The surface covered by this nanobody was built mostly from beta strands, offering a mix of nonpolar side chains, polar groups and backbone available for hydrogen bonding. It belonged to a bacterial DUF2147 domain-containing protein, of which the sequence here may be a single domain.

Target: MRYLLTAFLVAASVVTSAQSSLDGKWAFEMSSPMGSVTAQVELKAEGTKLTGQFDMGGGRTWPIQNGTIEGDSISFTIDRDGKMTYEMKGKLAGDKIAGVAGAMGTTVEWGMARAK

Starting nanobody: EVQLVESGGGLVQPGGSLRLSCAASGFDIIFPFMSWVRQAPGKGLEWIGRIGVLDKTNYNPSLKSLVTISRDNSKNTLYLQMNSLRAEDTATYYCAKNRSNFGHGMSDIGGLAYWGQGTTVTVSS

The two are predicted to dock like this:
């Protein structure tokens, strides 16, 4: 008798957890001794790619670039008007994202809260 | 249109406590910095503190032990809790919203563009 066992499993990737939790509008704050910034942020997850923009008010927006998602962690850059690049890293926890921004050799903490 | 309405003022005895409310409309209170400011009779404006996106607060160092700022985003309402009140805390209390998404320092009253009408607190024996 021939055995029928072919133990090859193809796991389908399901985009359900952190990616769907990232979609939507977020309130952003970054505070440093030099000053403080708030923004409205729109995030969209597409597989492991993160896109979106920071709305700084007054008609100014800064697009998210090079956005990636790995588990609960996100990484992206912000090009401030073509003059400065911020390297942004964050970690999703429920309705909040806690992160750090790097620019000009300094690191500043930031946070996001899901907007209602 | 942006509106801010303070309430909860009144007469309180020295050593007492009071919670002021600021109902906001025309914007979601989660997005901007929100501040409390007071003005005692015959005095200038005094910045009390602010609250940001993640409920992070910054206070005037001279008032830090007396006050707590909080908010309820579901009610779009800002709060000022005051404890151990003294006669010198007699003032009109205002909530205020920054003009822009950029703020400078902890006591920047000049960046506050939208103000309520205020609520009066009198601390008296």

Every structure described, and every gain, loss or lack of change, was a computational estimate and not a measurement. Residues are numbered sequentially along each chain, without an antibody scheme.

At the start, the binder's CDR1 loop placed Ile30 on target Ala27, Phe31 among target Lys25, Ala27, Gln40 and Ala115, and Phe33 across target Glu29, Ser36 and Thr38. In CDR2, Val53 lay along target Ala27 to Glu29, and Leu54 reached target Lys96, Gly111 and Ala113. In CDR3, Asn101 and Gly103 paired with the target's backbone, while Phe102 rested on target Val37, Met56 and Trp62. Each candidate was built from, and compared with, the best design so far, called the parent.

The first candidate changed binder phenylalanine 33 to tyrosine, and it ranked worse than the parent. Phe33 had covered target Glu29, Ser36 and Thr38. Tyrosine keeps the ring but adds a hydroxyl, which needs room and a hydrogen-bond partner if buried, and polar neighbours help only when the geometry fits. The candidate could not be placed reliably on the target, so a poorly accommodated hydroxyl was only a possible cause. Phe33 stayed.

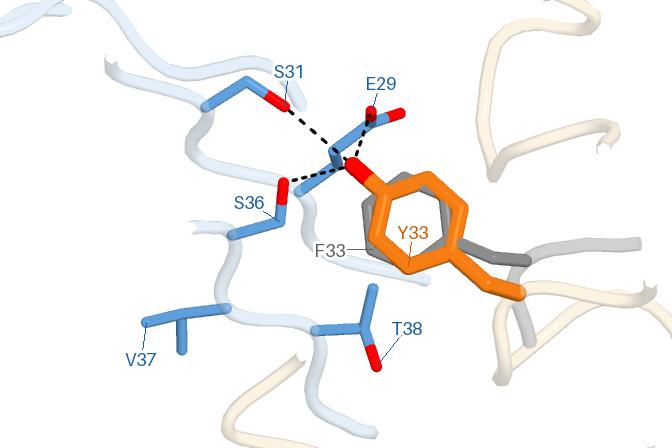
Binder phenylalanine 33 to tyrosine, with the old side chain in gray, the new one in orange, and target residues including Glu29, Ser36 and Thr38 in blue. The close-ups each come from a single predicted structure, whose polar contacts are dashed; the text goes by what most predictions agree on, which may be fewer bonds.

Swapping binder methionine 106 to proline, in CDR3, was expected to help. Neither residue touched the target consistently, and binder Asn101 actually lost its hydrogen bond to the side chain of target Thr38, so the contacts did not explain the gain. Proline restricts the backbone and may have steadied the loop in a useful shape. This candidate became the parent.

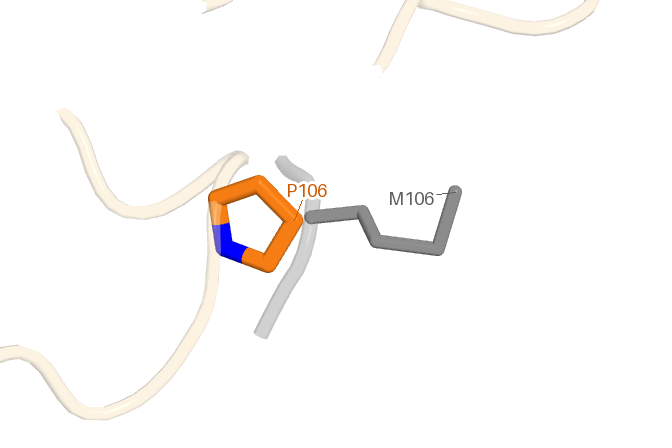
Binder methionine 106 to proline, with no target residue near enough to be drawn.

With binder leucine 54 changed to glutamine, predicted affinity was far lower. The leucine had rested against target Lys96, Gly111 and Ala113, and the candidate had no dependable bound arrangement. Glutamine ends in an amide that is costly to remove from water, probably a poor match for an alanine methyl group and the hydrocarbon stem of a lysine. The swap was dropped.

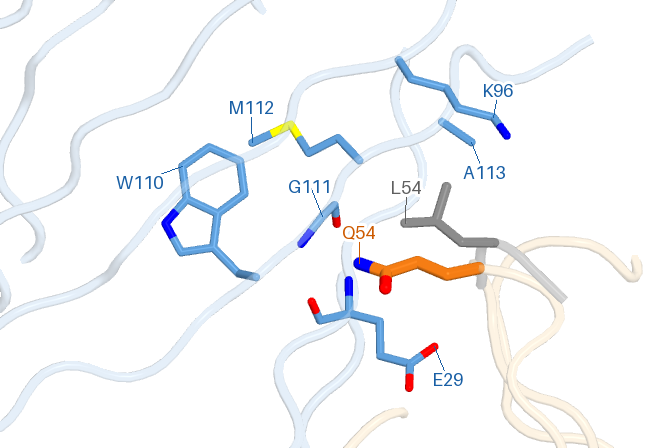
Binder leucine 54 to glutamine, laid onto the parent's pose near target Lys96, Gly111 and Ala113.

Changing binder isoleucine 30 to tryptophan made the modelled interaction much weaker. In the parent, this CDR1 residue lay against target Ala27 and Ala115. Both binder side chains are hydrophobic, which suggested that the trouble was the size and shape of the rigid indole ring. The candidate's position was too uncertain to confirm that, and Ile30 was retained.

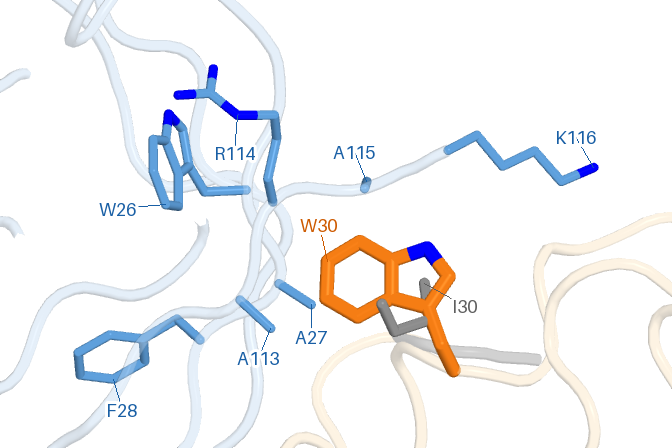
Binder isoleucine 30 to tryptophan, overlaid on the parent's pose beside target Ala27, Arg114 and Ala115.

A candidate combining binder glycine 52 to glutamate, valine 53 to tyrosine and lysine 56 to arginine, all in CDR2, ranked far worse. Val53 had fitted against target Ala27, Phe28 and Glu29 and made a backbone hydrogen bond to Glu29, which binder Gly52 and Lys56 only grazed. No trustworthy pose emerged afterwards. The new glutamate could have repelled target Glu29, or the tyrosine could have crowded the strand, but no single swap could be blamed. None was kept.

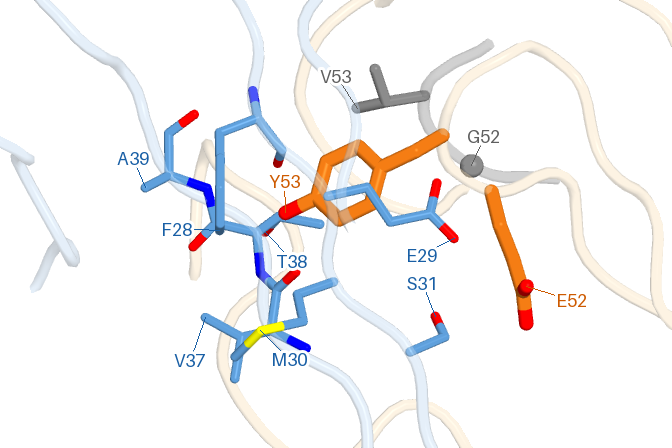
Binder valine 53 to tyrosine and glycine 52 to glutamate, laid onto the parent's pose near target Phe28, Glu29 and Thr38.

On its own, binder valine 53 to asparagine gave a candidate predicted to bind far more weakly. Asparagine is close to valine in size, so bulk was an unlikely explanation. It replaces the branched hydrocarbon that had met target Ala27, Phe28 and Glu29 with a polar amide. Although the new contacts could not be established, the result suggested that nonpolar packing mattered here. The parent kept its valine.

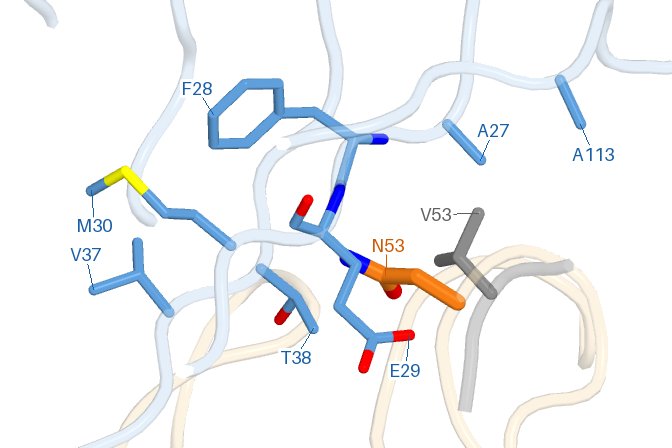
Binder valine 53 to asparagine, superimposed on the parent's pose with target Ala27, Phe28 and Glu29.

Together, binder isoleucine 30 to phenylalanine, glycine 52 to lysine and valine 53 to arginine were expected to hurt badly. Positive charges near target Glu29 might look attractive, but the arginine displaced the valine's compact fit along that strand, while the phenylalanine put a ring where isoleucine had met target Ala27 and Ala115. Without a convincing pose, these effects could not be separated. The parent stood.

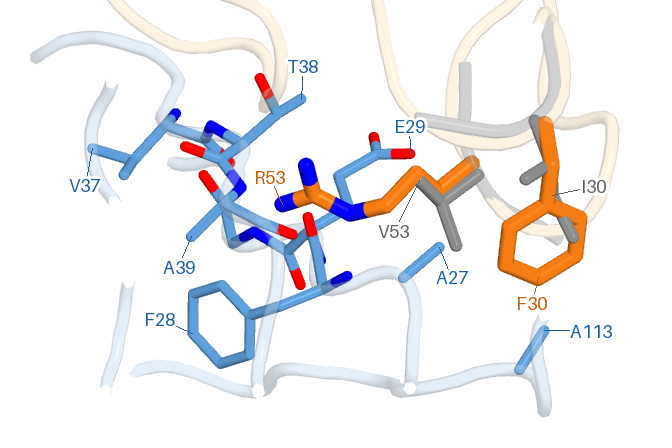
Binder valine 53 to arginine and isoleucine 30 to phenylalanine, laid onto the parent's pose near target Ala27, Glu29 and Ala113.

Binder phenylalanine 31 to lysine, paired with phenylalanine 102 to tyrosine, left predicted affinity much lower. Phe31 had spread over target Lys25, Ala27, Gln40 and Ala115, and Phe102 had nestled among target Val37, Met56, Arg60 and Trp62. The lysine removed a ring and may have been repelled by target Lys25, while the tyrosine would have brought a hydroxyl to a largely nonpolar patch. Either could have caused the loss in this candidate, which had no clear placement and was set aside.

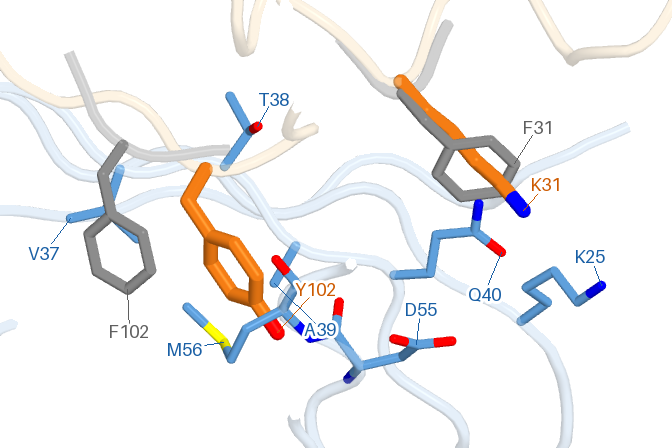
Binder phenylalanine 102 to tyrosine and phenylalanine 31 to lysine, overlaid on the parent's pose with target Lys25, Val37, Gln40 and Met56.

The modelled interaction also became far weaker when binder asparagine 101 was changed to tryptophan. Asn101 had paired backbone to backbone with target Thr38, and its side chain had hydrogen-bonded to the backbone of target Thr38 and Met56 while lying against both. A small amide can both donate and accept hydrogen bonds in a tight space. Tryptophan probably could not reproduce that arrangement, though its own contacts remained uncertain. Asn101 stayed.

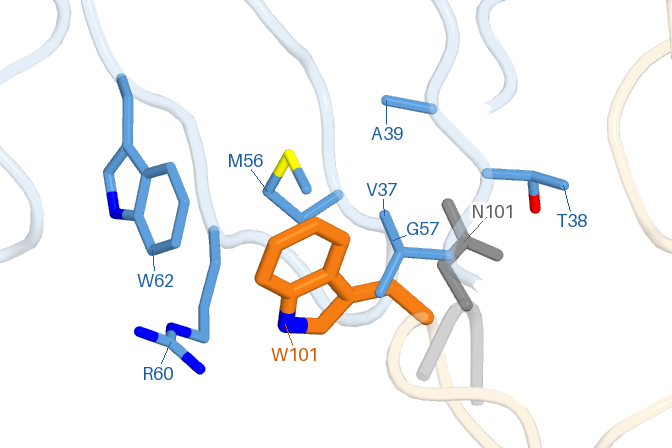
Binder asparagine 101 to tryptophan, with target Thr38, Met56 and Trp62 among the residues drawn.

Swapping binder leucine 54 to glutamate produced a candidate that ranked far worse. Target Lys96 was a conceivable salt-bridge partner, but no credible complex appeared to support that pairing, and the leucine had also covered target Gly111 and Ala113. Taken with the glutamine result, this suggested that a long side chain with a polar tip suited the spot poorly, whether charged or neutral. The swap was not kept.

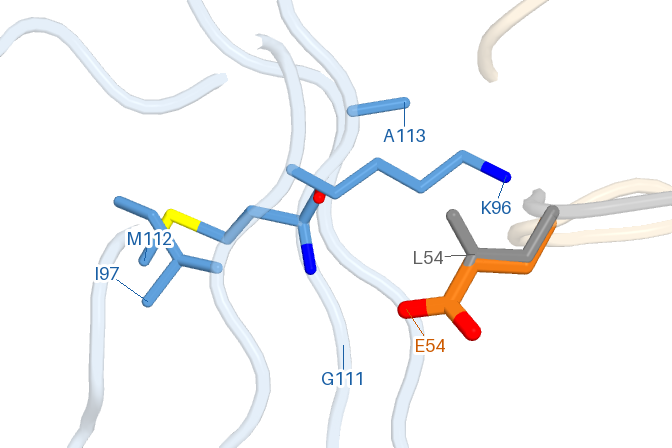
Binder leucine 54 to glutamate, laid onto the parent's pose beside target Lys96, Gly111 and Ala113.

Another candidate changed binder isoleucine 30 to tryptophan, glycine 103 to tyrosine and histidine 104 to threonine, and it was predicted to bind much more weakly. Gly103 had paired with the backbone of target Ser36, an approach that a large side chain might obstruct, whereas His104 had only brushed target Met34 and Gly35. The new geometry was unresolved. Since Trp30 had already been very damaging alone, this discarded candidate said little about the CDR3 swaps.

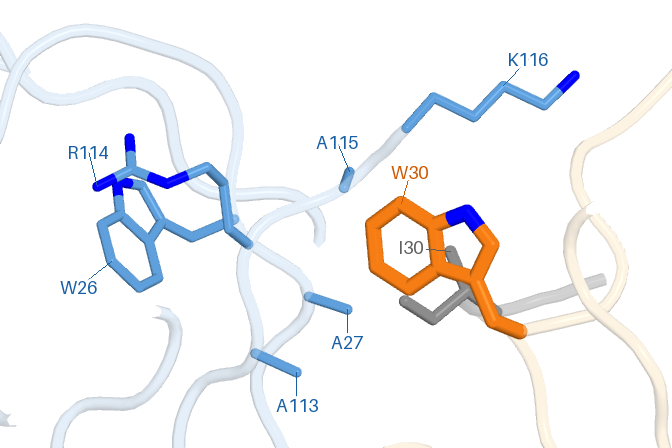
Binder isoleucine 30 to tryptophan, superimposed on the parent's pose near target Trp26, Ala27 and Ala115.

Binder valine 53 to lysine with asparagine 101 to valine was expected to hurt severely. The lysine introduced a long, charged chain where valine had fitted against target Ala27 to Glu29. At binder position 101, valine had no side-chain group able to hydrogen-bond to the backbone of target Thr38 or Met56. Both were plausible causes, no reliable pose distinguished them, and neither swap went forward.

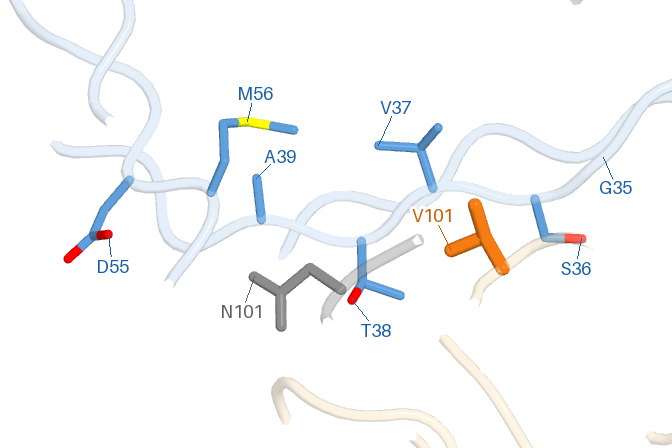
Binder asparagine 101 to valine, laid onto the parent's pose with target Val37, Thr38 and Met56.

Predicted affinity was far lower after the single swap of binder valine 53 to tryptophan. This kept a hydrophobic side chain opposite target Ala27, Phe28 and Glu29, yet the candidate found no well-defined seat. The large ring may have pushed CDR2 away and broken its backbone hydrogen bond to target Glu29. Alongside the asparagine result, it implied a need for something both compact and nonpolar, and Val53 remained.

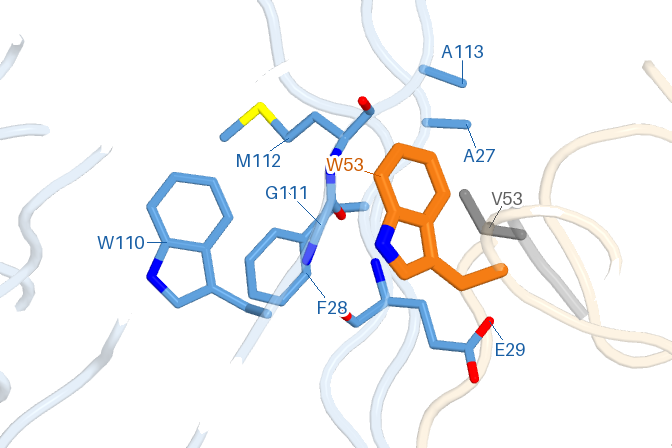
Binder valine 53 to tryptophan, overlaid on the parent's pose near target Ala27, Phe28, Glu29 and Ala113.

Changing binder phenylalanine 33 to alanine and glycine 52 to arginine greatly weakened the modelled interaction. Alanine could hardly span target Glu29, Ser36 and Thr38 as the ring had. Arginine might in principle have paired with target Glu29, but it needed far more room than glycine. With the pose in doubt, lost packing and crowding were both possible, and the parent was unchanged.

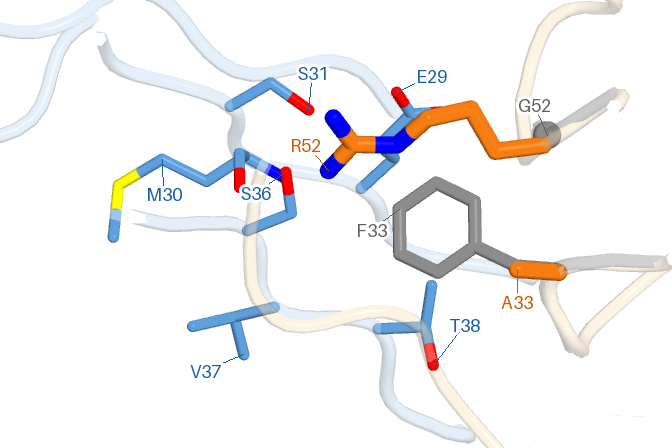
Binder phenylalanine 33 to alanine and glycine 52 to arginine, laid onto the parent's pose with target Glu29, Ser36 and Thr38.

A candidate carrying binder proline 32 to histidine in CDR1 and arginine 50 to asparagine in CDR2 was predicted to bind more tightly. Pro32 had only skimmed target Thr38, as Arg50 had target Ser36, and neither replacement made a lasting contact. Their neighbours' contacts shifted, however. Binder Val53 now reached target Thr38, and binder Leu54 settled against target Glu29 and made a backbone hydrogen bond to it. In exchange, binder Ile30, Phe31 and Leu54 lost touch with target Ala27, Lys25 and Lys96, respectively. The swaps may have let the loops reseat, and both passed into the new parent.

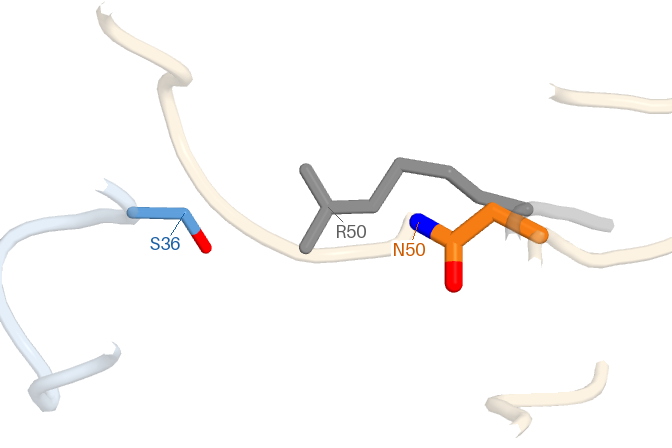
Binder arginine 50 to asparagine, shown with target Ser36.

With binder phenylalanine 31 to tyrosine, histidine 32 to serine and leucine 54 to threonine, the modelled interaction became far stronger. Tyr31 kept the ring's contacts with target Ala27, Gln40 and Ala115, and Ser32, like the histidine, had no persistent partner on the target. Thr54 preserved the backbone hydrogen bond to target Glu29 and the packing against target Glu29, Gly111 and Met112. It also touched target Lys96 and added a side-chain hydrogen bond to Glu29. Threonine holds its hydroxyl close to the backbone beside a methyl group, which may explain why it fitted where glutamine and glutamate, in an earlier parent, had not.

Elsewhere, binder Phe33 gained contact with target Ser31, binder His104 made a backbone hydrogen bond to target Ser36, and binder Asn101 recovered its bond to the side chain of target Thr38. Asn101 lost its bond to the backbone of target Met56, and binder Val53 no longer touched target Thr38. Thr54 offered the most visible explanation, but the gain belonged to the swaps as a set, and all were kept.

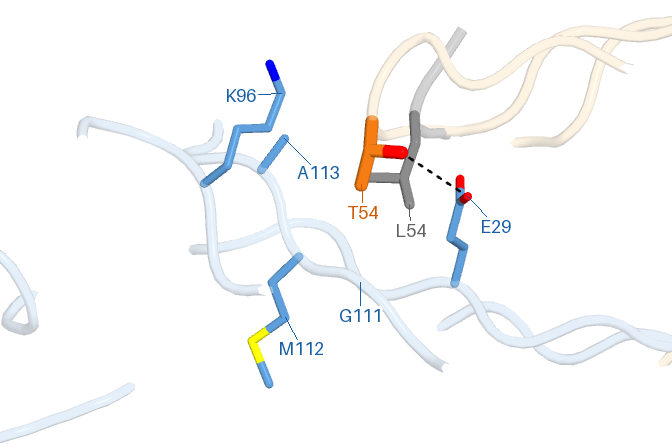
Binder leucine 54 to threonine, with target Glu29, Lys96, Gly111 and Met112.

That candidate was the best overall, ranking far better than the start with a confidently predicted interface. It differed from the starting nanobody in carrying Tyr31, Ser32, Asn50, Thr54 and Pro106.

Final nanobody: EVQLVESGGGLVQPGGSLRLSCAASGFDIIYSFMSWVRQAPGKGLEWIGNIGVTDKTNYNPSLKSLVTISRDNSKNTLYLQMNSLRAEDTATYYCAKNRSNFGHGPSDIGGLAYWGQGTTVTVSS

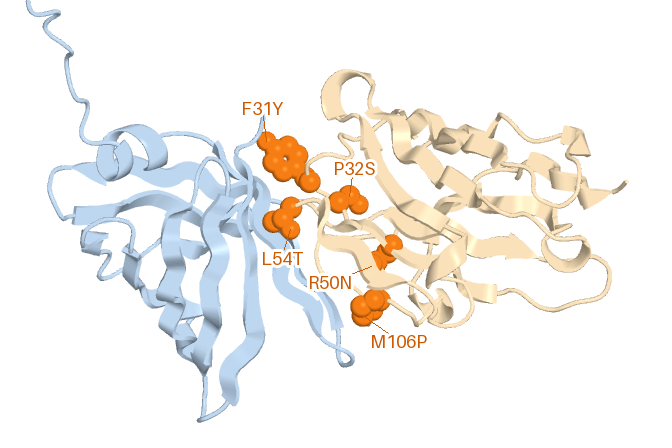
The whole final complex, with the target in pale blue, the binder in pale orange and the side chains that differ from the start as orange spheres.

For this target, the predictions favored a CDR2 fitted closely around target Glu29, with a compact, nonpolar valine at binder position 53 and a short, hydrogen-bonding threonine at 54. In CDR1, they favored isoleucine at 30 against target Ala115, an aromatic ring at 31 over target Ala27, Gln40 and Ala115, and phenylalanine at 33 across target Glu29, Ser31, Ser36 and Thr38. The preferred CDR3 kept Asn101 and Gly103 paired with the backbone of target Thr38 and Ser36, and Phe102 on target Val37, Met56 and Trp62, although binder positions 31, 102 and 103 were never varied alone. Away from direct contact, binder Pro106 was favored, as were Ser32 and Asn50 within combined swaps.

The predictions argued against tryptophan at binder positions 30, 53 and 101, tyrosine at 33, asparagine at 53 and long polar side chains at 54. Charged replacements for binder Gly52 appeared only in combinations that ranked far worse, leaving glycine the cautious choice there.